# Editing a nanobody against a PRC-barrel protein

The target is a PRC-barrel domain-containing protein from Actinocatenispora.

Target sequence: MTNSTSTNSTDPSQWLGQNVLLSGGDKIGKLVDIYYDAETDTAVFLCVKPRRFSSTQLLVPAGKVHSAPNGLTADWSDEDMKQAPITKPGVSLSADAEQRAFHHYGMSYTPPSTDNGRRLIRH

Starting nanobody, numbered sequentially along the chain: QVQLQESGGGLVQAGGSLRLSCAASGNTYGLYLMGWYRQAPGKEREFVAAILWGGNTDYADSVKGRFTISRDNAKNTVYLQMNSLKPEDTAVYYCASGSEDYWGQGTQVTVSS

Structure prediction before any mutation:
């Protein structure tokens, strides 16, 4: 009971529909979907839809997003945004698109053991 | 905040071409995702095309192969090249940014048959 913090992770599905902002308060858009690791079922990328352009979703690493009083805050640099990986509603990323997204954010990519060769899924 | 100014609209015969421009100013954050919407009389605004700062693009199905969105980041300007225009492309065209909640004046495009 005193050591309940060691394996707990926040499930960002509770954040769906919330506004996502930069630390300076500027709105990026809304959290509309999540890519999970297909093997561990942990959130890897959050899909953020800008206020406009309903077919465009920006990928933000789950670890860069935190709950705050005014919604969600993303620790997203200008360079992260300029070249942000994108996706569309309901789309599975190709293996190449997964690797590019991990590379863009400096995240380690391990080839998946899944039957379809993909590391990421949507639910 | 981002400020947007559309230009390049006009009257053109079916099959013709027009090029729209959107001059933008503001913080870099507000310019990273830009694009075009259009609104015909009696219809809701609809998505036309979008472009990310790095050059990735997306198009509405109705304009793929005929319209090309591009941008000049040094000038903070986004362009919409419209070829093979049809009467159903008649609308007011609005420039938009992914971070802003307002619409500009738009620019009227009228395609006669």
């Amino acid at each position: 009971m005193t050591n309940s913090t060691s394996t707990n992770s926040t499930d960002p599905s509770q954040w769906l529909g919330q506004n996502v902002l930069l630390s300076g308060g500027d709105k990026i858009g809304k959290l509309v979907d999540i890519y999970y690791d297909a093997e561990t079922d942990t959130a890897v990328f959050l899909c953020v839809k800008p206020r406009r352009f309903s077919s465009t979703q920006l990928l933000v690493p789950a670890g860069k997003v935190h709950s705050a009083p005014n919604g969600l805050t993303a620790d997203w640099s200008d360079e992260d945004m300029k070249q942000a990986p994108i996706t569309k509603p309901g789309v599975s990323l190709s293996a190449d698109a997964e690797q590019r997204a991990f590379h863009h954010y400096g995240m380690s990519y391990t080839p998946p053991s899944t039957d379809n060769g993909r590391r990421l899924i949507r639910h | 905040q981002v400020q947007l100014q559309e230009s390049g609209g006009g009257l053109v015969q079916a099959g013709g071409s027009l090029r729209l421009s959107c001059a933008a100013s503001g913080n870099t954050y507000g310019l990273y995702l830009m694009g075009w919407y259009r609104q015909a009389p009696g219809k809701e605004r609809e998505f036309v095309a979008a472009i990310l700062w790095g050059g990735n693009t997306d198009y509405a199905d109705s304009v793929k192969g005929r319209f090309t969105i591009s941008r000049d980041n040094a000038k903070n300007t986004v362009y919409l090249q419209m070829n093979s225009l049809k009467p159903e492309d008649t609308a007011v065209y609005y420039c938009a940014s992914g971070s802003e909640d307002y619409w500009g004046q738009g620019t009227q495009v009228t395609v006669s048959s």

All structures and binding effects here are computed predictions, not laboratory measurements.

## 1. L33G and D58Q

Q: The binder's L33, in CDR1, rests against target P50 and F53, while D58, in CDR2, forms a salt bridge with target K88. What follows from L33G with D58Q?

A: Predicted affinity is far lower, so the starting design stays. No reliable pose emerges. Losing hydrophobic bulk, charge or both could be responsible.

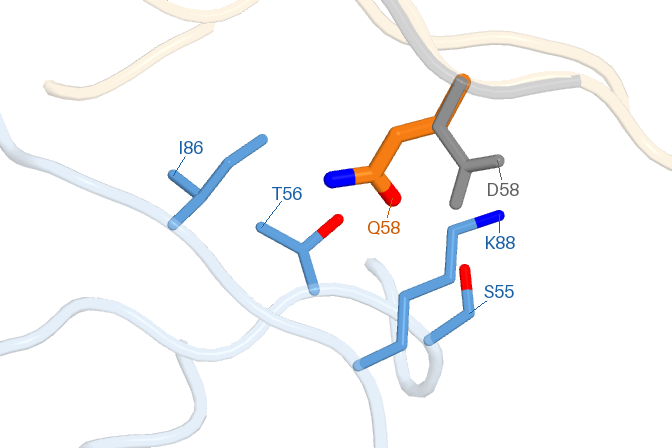
D58Q, overlaid on the earlier pose near target T56, I86 and K88, with the old side chain gray, the new one orange and target residues blue. Dashes in these pictures mark polar contacts in a single prediction; only those that persist from model to model count as bonds in the text.

## 2. L33S and W53R

Q: W53, in the binder's CDR2, lies against target K82. How does W53R fare alongside L33S, at the leucine touching target P50 and F53?

A: The mutant badly underperforms in silico and is dropped. Again the pose is uncertain. Serine may suit a nonpolar patch poorly, and arginine may repel the lysine, but the effects cannot be separated.

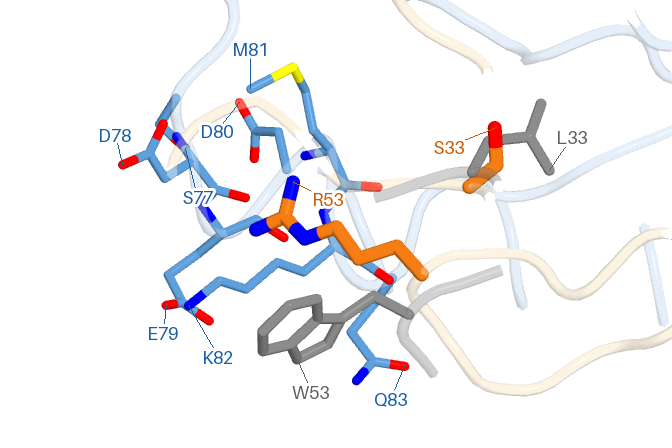
L33S and W53R, overlaid on the earlier pose, with target S77 through Q83.

## 3. Y29F and Y59W

Q: In CDR1, binder Y29 touches target L22, D26, K27, I28 and M81, hydrogen-bonding to the backbone of K27 and I28. Y59, in CDR2, has no consistent contact. What do Y29F and Y59W do?

A: They are predicted to improve binding, and both are carried forward. F29 settles against target I28, P50 and L58, a nonpolar surface that plausibly suits a ring without a hydroxyl. W59's backbone hydrogen-bonds to target K88. Either edit could account for the gain.

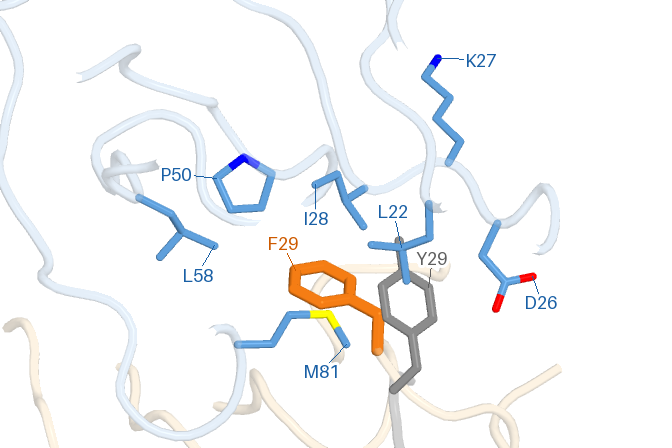
Y29F with target L22, D26, K27, I28, P50, L58 and M81.

## 4. M34I

Q: Binder M34, in CDR1, only grazes target F53. Does M34I matter?

A: Predicted affinity is higher, and I34 joins the best design so far. It too only grazes that ring, so the contacts do not explain the gain.

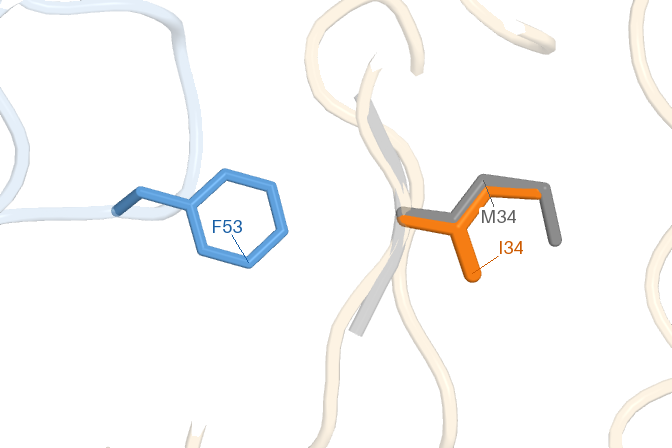
M34I beside target F53.

## 5. G98I

Q: Binder G98, in CDR3, makes a backbone-to-backbone hydrogen bond with target R51. What happens when G98I adds a side chain?

A: The edit is expected to enhance affinity and is kept. I98 still bonds to R51 through its backbone and now covers target I28 and P50. Binder F29 trades target I28 and L58 for L22 and D26. Burying more nonpolar surface probably helps.

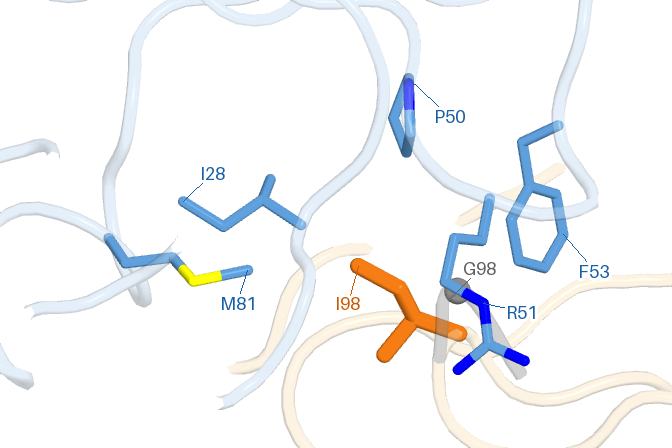
G98I with target I28, P50, R51, F53 and M81.

## 6. W53Y

Q: What does W53Y do to the binder's contact with target K82?

A: Predicted affinity is about the same, and W53 stays. Tyrosine also leans on the lysine, suggesting that either aromatic face serves.

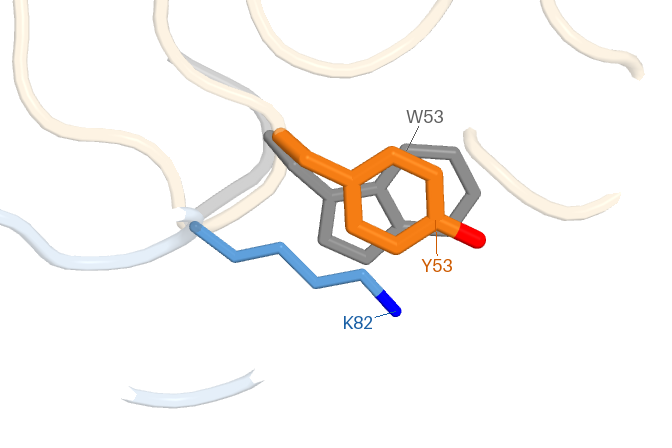
W53Y beside target K82.

## 7. D58F

Q: Binder D58 now touches target T56, I86 and K88, with a hydrogen bond to T56 and a salt bridge to K88. How does D58F compare?

A: It underperforms in silico and is set aside. The ring touches T56 and I86 but can form neither polar bond, and binder L52 and N56 lose target I86. Nonpolar contact apparently cannot replace the carboxylate.

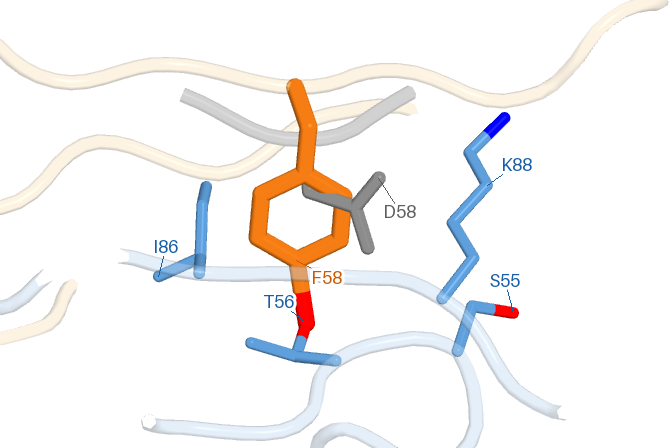
D58F with target S55, T56, I86 and K88.

## 8. F29Y and G54S

Q: Binder F29 sits against target L22, D26, K27 and M81. G54, in CDR2, hydrogen-bonds to target K82, backbone to backbone. What comes of F29Y with G54S?

A: The pair is predicted to impair binding severely and is not kept. Y29 adds a bond to the target's K27 backbone, but the pose shifts. S54 loses the K82 bond, and binder Y37 leaves target F53. Either edit might drive the shift.

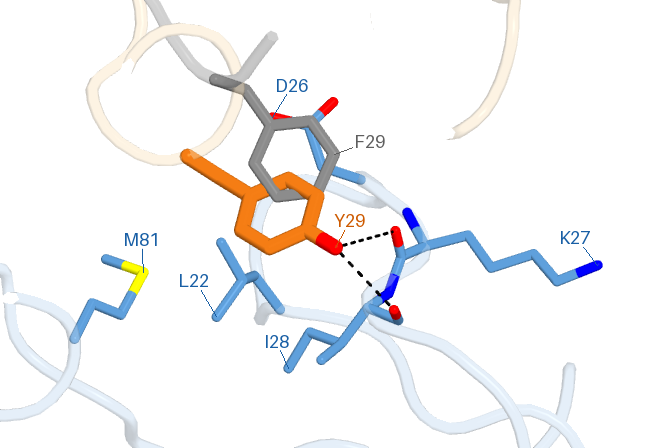
F29Y with target L22, D26, K27, I28 and M81.

## 9. G54S

Q: What does G54S do alone, at the binder's backbone link to target K82?

A: Predicted affinity is much lower, so glycine remains. The link survives, but binder N56 loses its hydrogen bonds to the backbone of target Q83 and A84. The loop may need glycine's small size or conformational freedom to align.

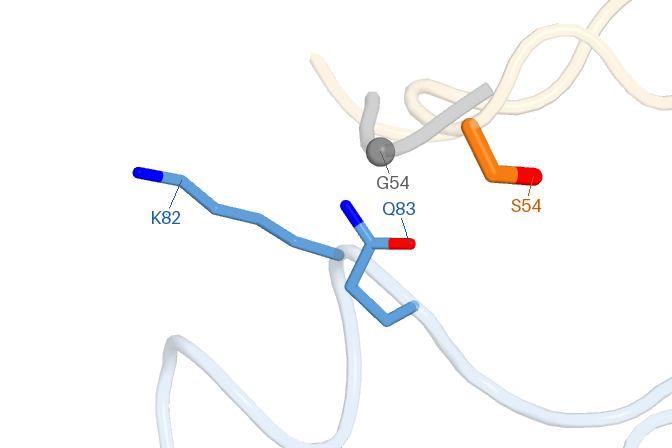
G54S with target K82 and Q83.

## 10. F29Y and D58F

Q: Binder F29 touches target L22, D26, K27 and M81, and D58 bonds to target T56 and K88. How do F29Y and D58F behave together?

A: They are expected to reduce affinity greatly, and neither is adopted. Y29 bonds to the target's K27 backbone but leaves L22 and M81. F58 touches target F53, T56 and I86, without the polar bonds. The drop exceeds that of D58F alone, suggesting that tyrosine adds a cost.

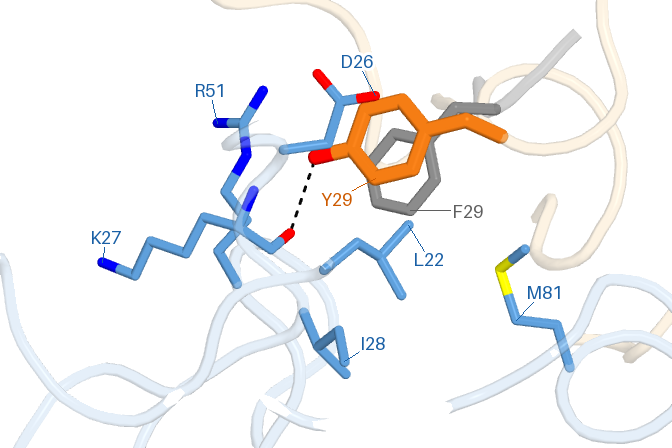
F29Y with target L22, D26, K27, I28, R51 and M81.

## 11. F29Y

Q: What about F29Y by itself, at the binder ring lying on target L22, D26, K27 and M81?

A: This mutant underperforms by a wide margin in silico, so F29 stays. Y29 holds only L22 and M81, and the pose moves, taking binder Y37 off target R52 and F53. The hydroxyl seems to favor a different seating that costs contacts elsewhere.

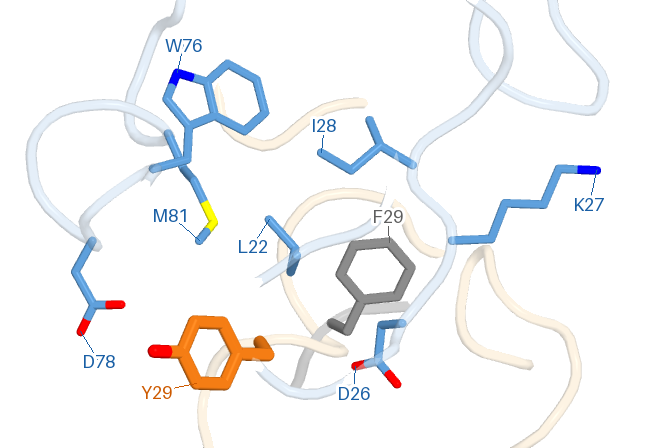
F29Y with target L22, D26, K27, I28, W76, D78 and M81.

## 12. S97P

Q: Binder S97, in CDR3, only brushes target R52 and F53. What is the effect of S97P?

A: Predicted affinity is far lower, and serine is retained. P97 brushes R52 alone, and neighboring binder I98 loses its backbone bond to target R51. Proline's rigid ring probably distorts the loop.

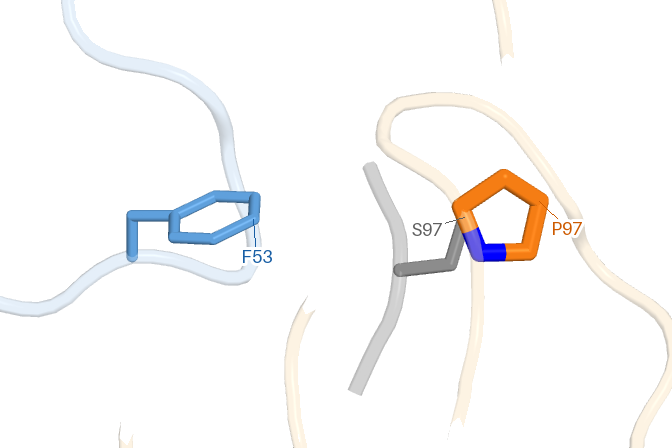
S97P beside target F53.

## 13. T28I and F29Y

Q: Binder T28, in CDR1, has no lasting contact, while F29 meets target L22, D26, K27 and M81. What results from T28I with F29Y?

A: The combination is predicted to impair binding sharply and is discarded. The new isoleucine reaches target D78, M81 and K82, and Y29 bonds to the target's K27 backbone. However, the pose shifts, and binder Y32 loses its bond to target D78. F29Y alone could explain the drop, leaving T28I's own effect unknown.

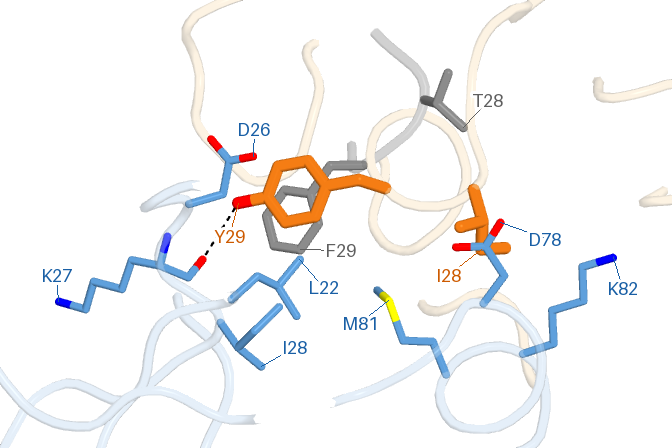
T28I and F29Y with target L22, D26, K27, I28, D78, M81 and K82.

## 14. L52V

Q: Binder L52, in CDR2, nestles against target L58, A84 and I86. How does the shorter side chain of L52V fare?

A: It is expected to reduce affinity, so leucine stays. V52 touches target Q83 instead, and binder F47 loses target F53. Valine probably lacks the reach to fill the hydrophobic patch.

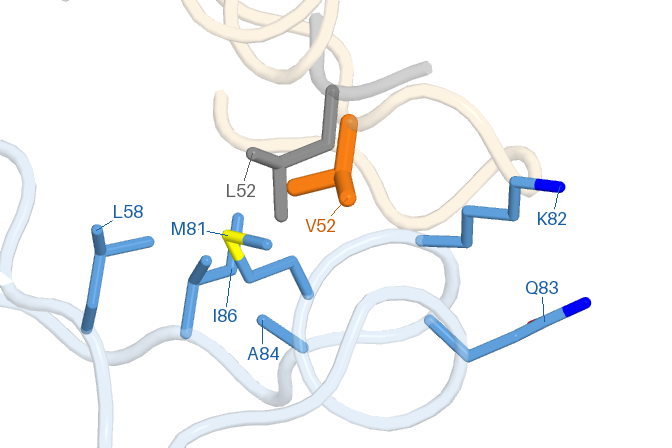
L52V with target L58, M81, K82, Q83, A84 and I86.

## 15. L33Y

Q: What happens when L33Y puts a larger residue at the binder's contact with target P50 and F53?

A: Predicted affinity is much lower, and the edit is left behind. Y33 gives up P50, reaches target L58 and M81, and bonds to M81's backbone. Meanwhile binder Y37 loses target F53, and binder L52 loses target A84. The ring may crowd its neighbors out of place.

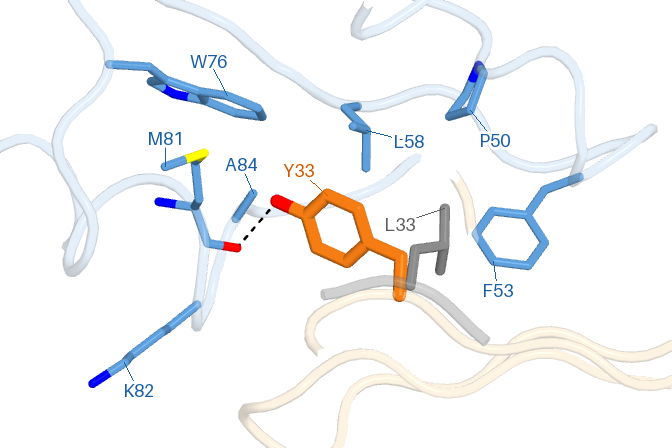
L33Y with target P50, F53, L58, W76, M81, K82 and A84.

## 16. W53Y and G54S

Q: Binder W53 and G54 both engage target K82, by side chain and backbone respectively. What do W53Y and G54S yield together?

A: The mutant heavily underperforms in silico and is not carried forward. Y53 keeps its contact, but S54 loses the backbone bond. The single edits point to serine as the likely cause.

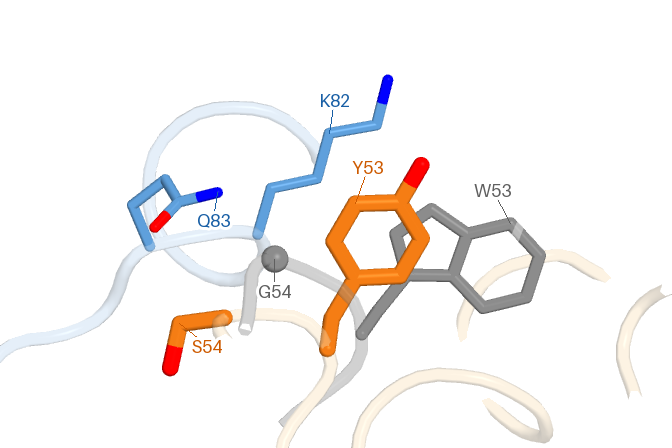
W53Y and G54S with target K82 and Q83.

## 17. I98L

Q: Binder I98 covers target I28 and P50, and its backbone bonds to target R51. Does I98L make a difference?

A: Predicted affinity is essentially unchanged, and I98 stays. Leucine keeps the bond and lies against target F53 instead, while binder F29 picks up target I28. Either side chain seems able to find nonpolar surface here.

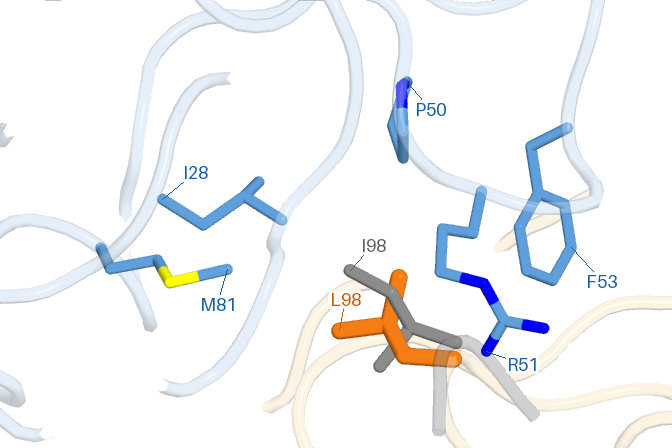
I98L with target I28, P50, R51, F53 and M81.

## 18. L52P

Q: How does L52P affect the binder's hold on target L58, A84 and I86?

A: It is predicted to impair binding greatly, so L52 remains. P52 makes no consistent contact, and binder N56 loses its bonds to target Q83 and A84. Proline likely both empties the patch and bends CDR2.

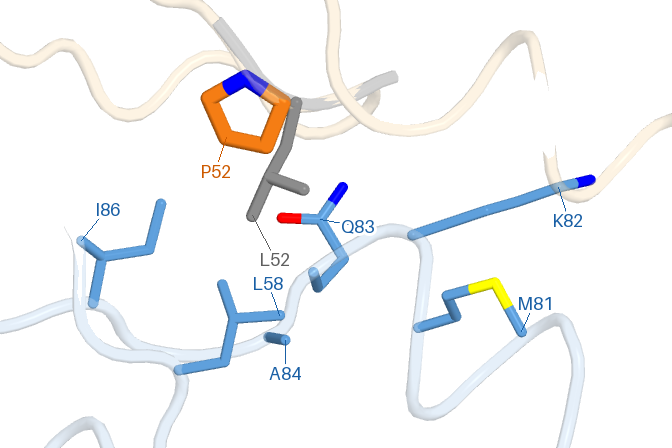
L52P with target L58, M81, K82, Q83, A84 and I86.

## What the predictions favor

The best design overall carries Y29F, M34I, Y59W and G98I. Its predicted affinity is far higher than the starting design's, and its interface is modelled with confidence.

Final sequence: QVQLQESGGGLVQAGGSLRLSCAASGNTFGLYLIGWYRQAPGKEREFVAAILWGGNTDWADSVKGRFTISRDNAKNTVYLQMNSLKPEDTAVYYCASISEDYWGQGTQVTVSS

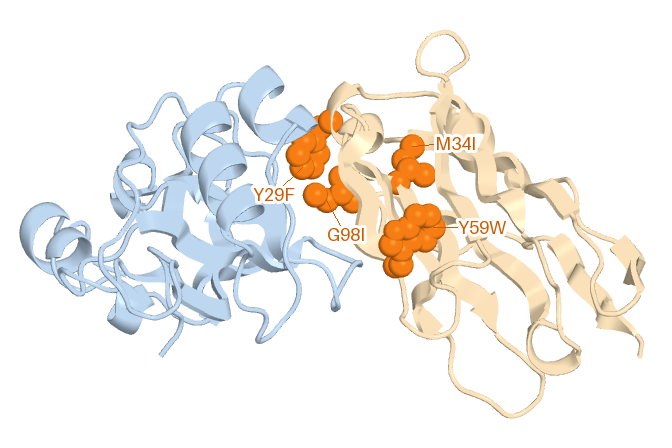
The final complex, with the target pale blue, the binder pale orange and the changed side chains as orange spheres.

The predictions favor well-fitted hydrophobic side chains on the binder: phenylalanine at 29 against target L22 and M81, leucine at 33 against target P50 and F53, leucine at 52 against target L58, A84 and I86, and isoleucine or leucine at 98. Position 53 accepts tryptophan or tyrosine beside target K82. I34 is favored for unclear reasons, and W59 is never tested alone.

Polar anchors complete the modelled interface. Binder D58 pairs with target K88, binder G54 and N56 bond to the backbone of target K82 through A84, and the CDR3 backbone holds target R51 and R52. Binder Y32 bonds to target D78, and framework Y37 and F47 flank target F53, though these three go unedited.

The predictions argue against tyrosine at binder positions 29 and 33, valine at 52, serine at 54, phenylalanine at 58, and proline at 52 or 97. An added hydrogen bond is no assurance of higher predicted affinity when contacts elsewhere are lost.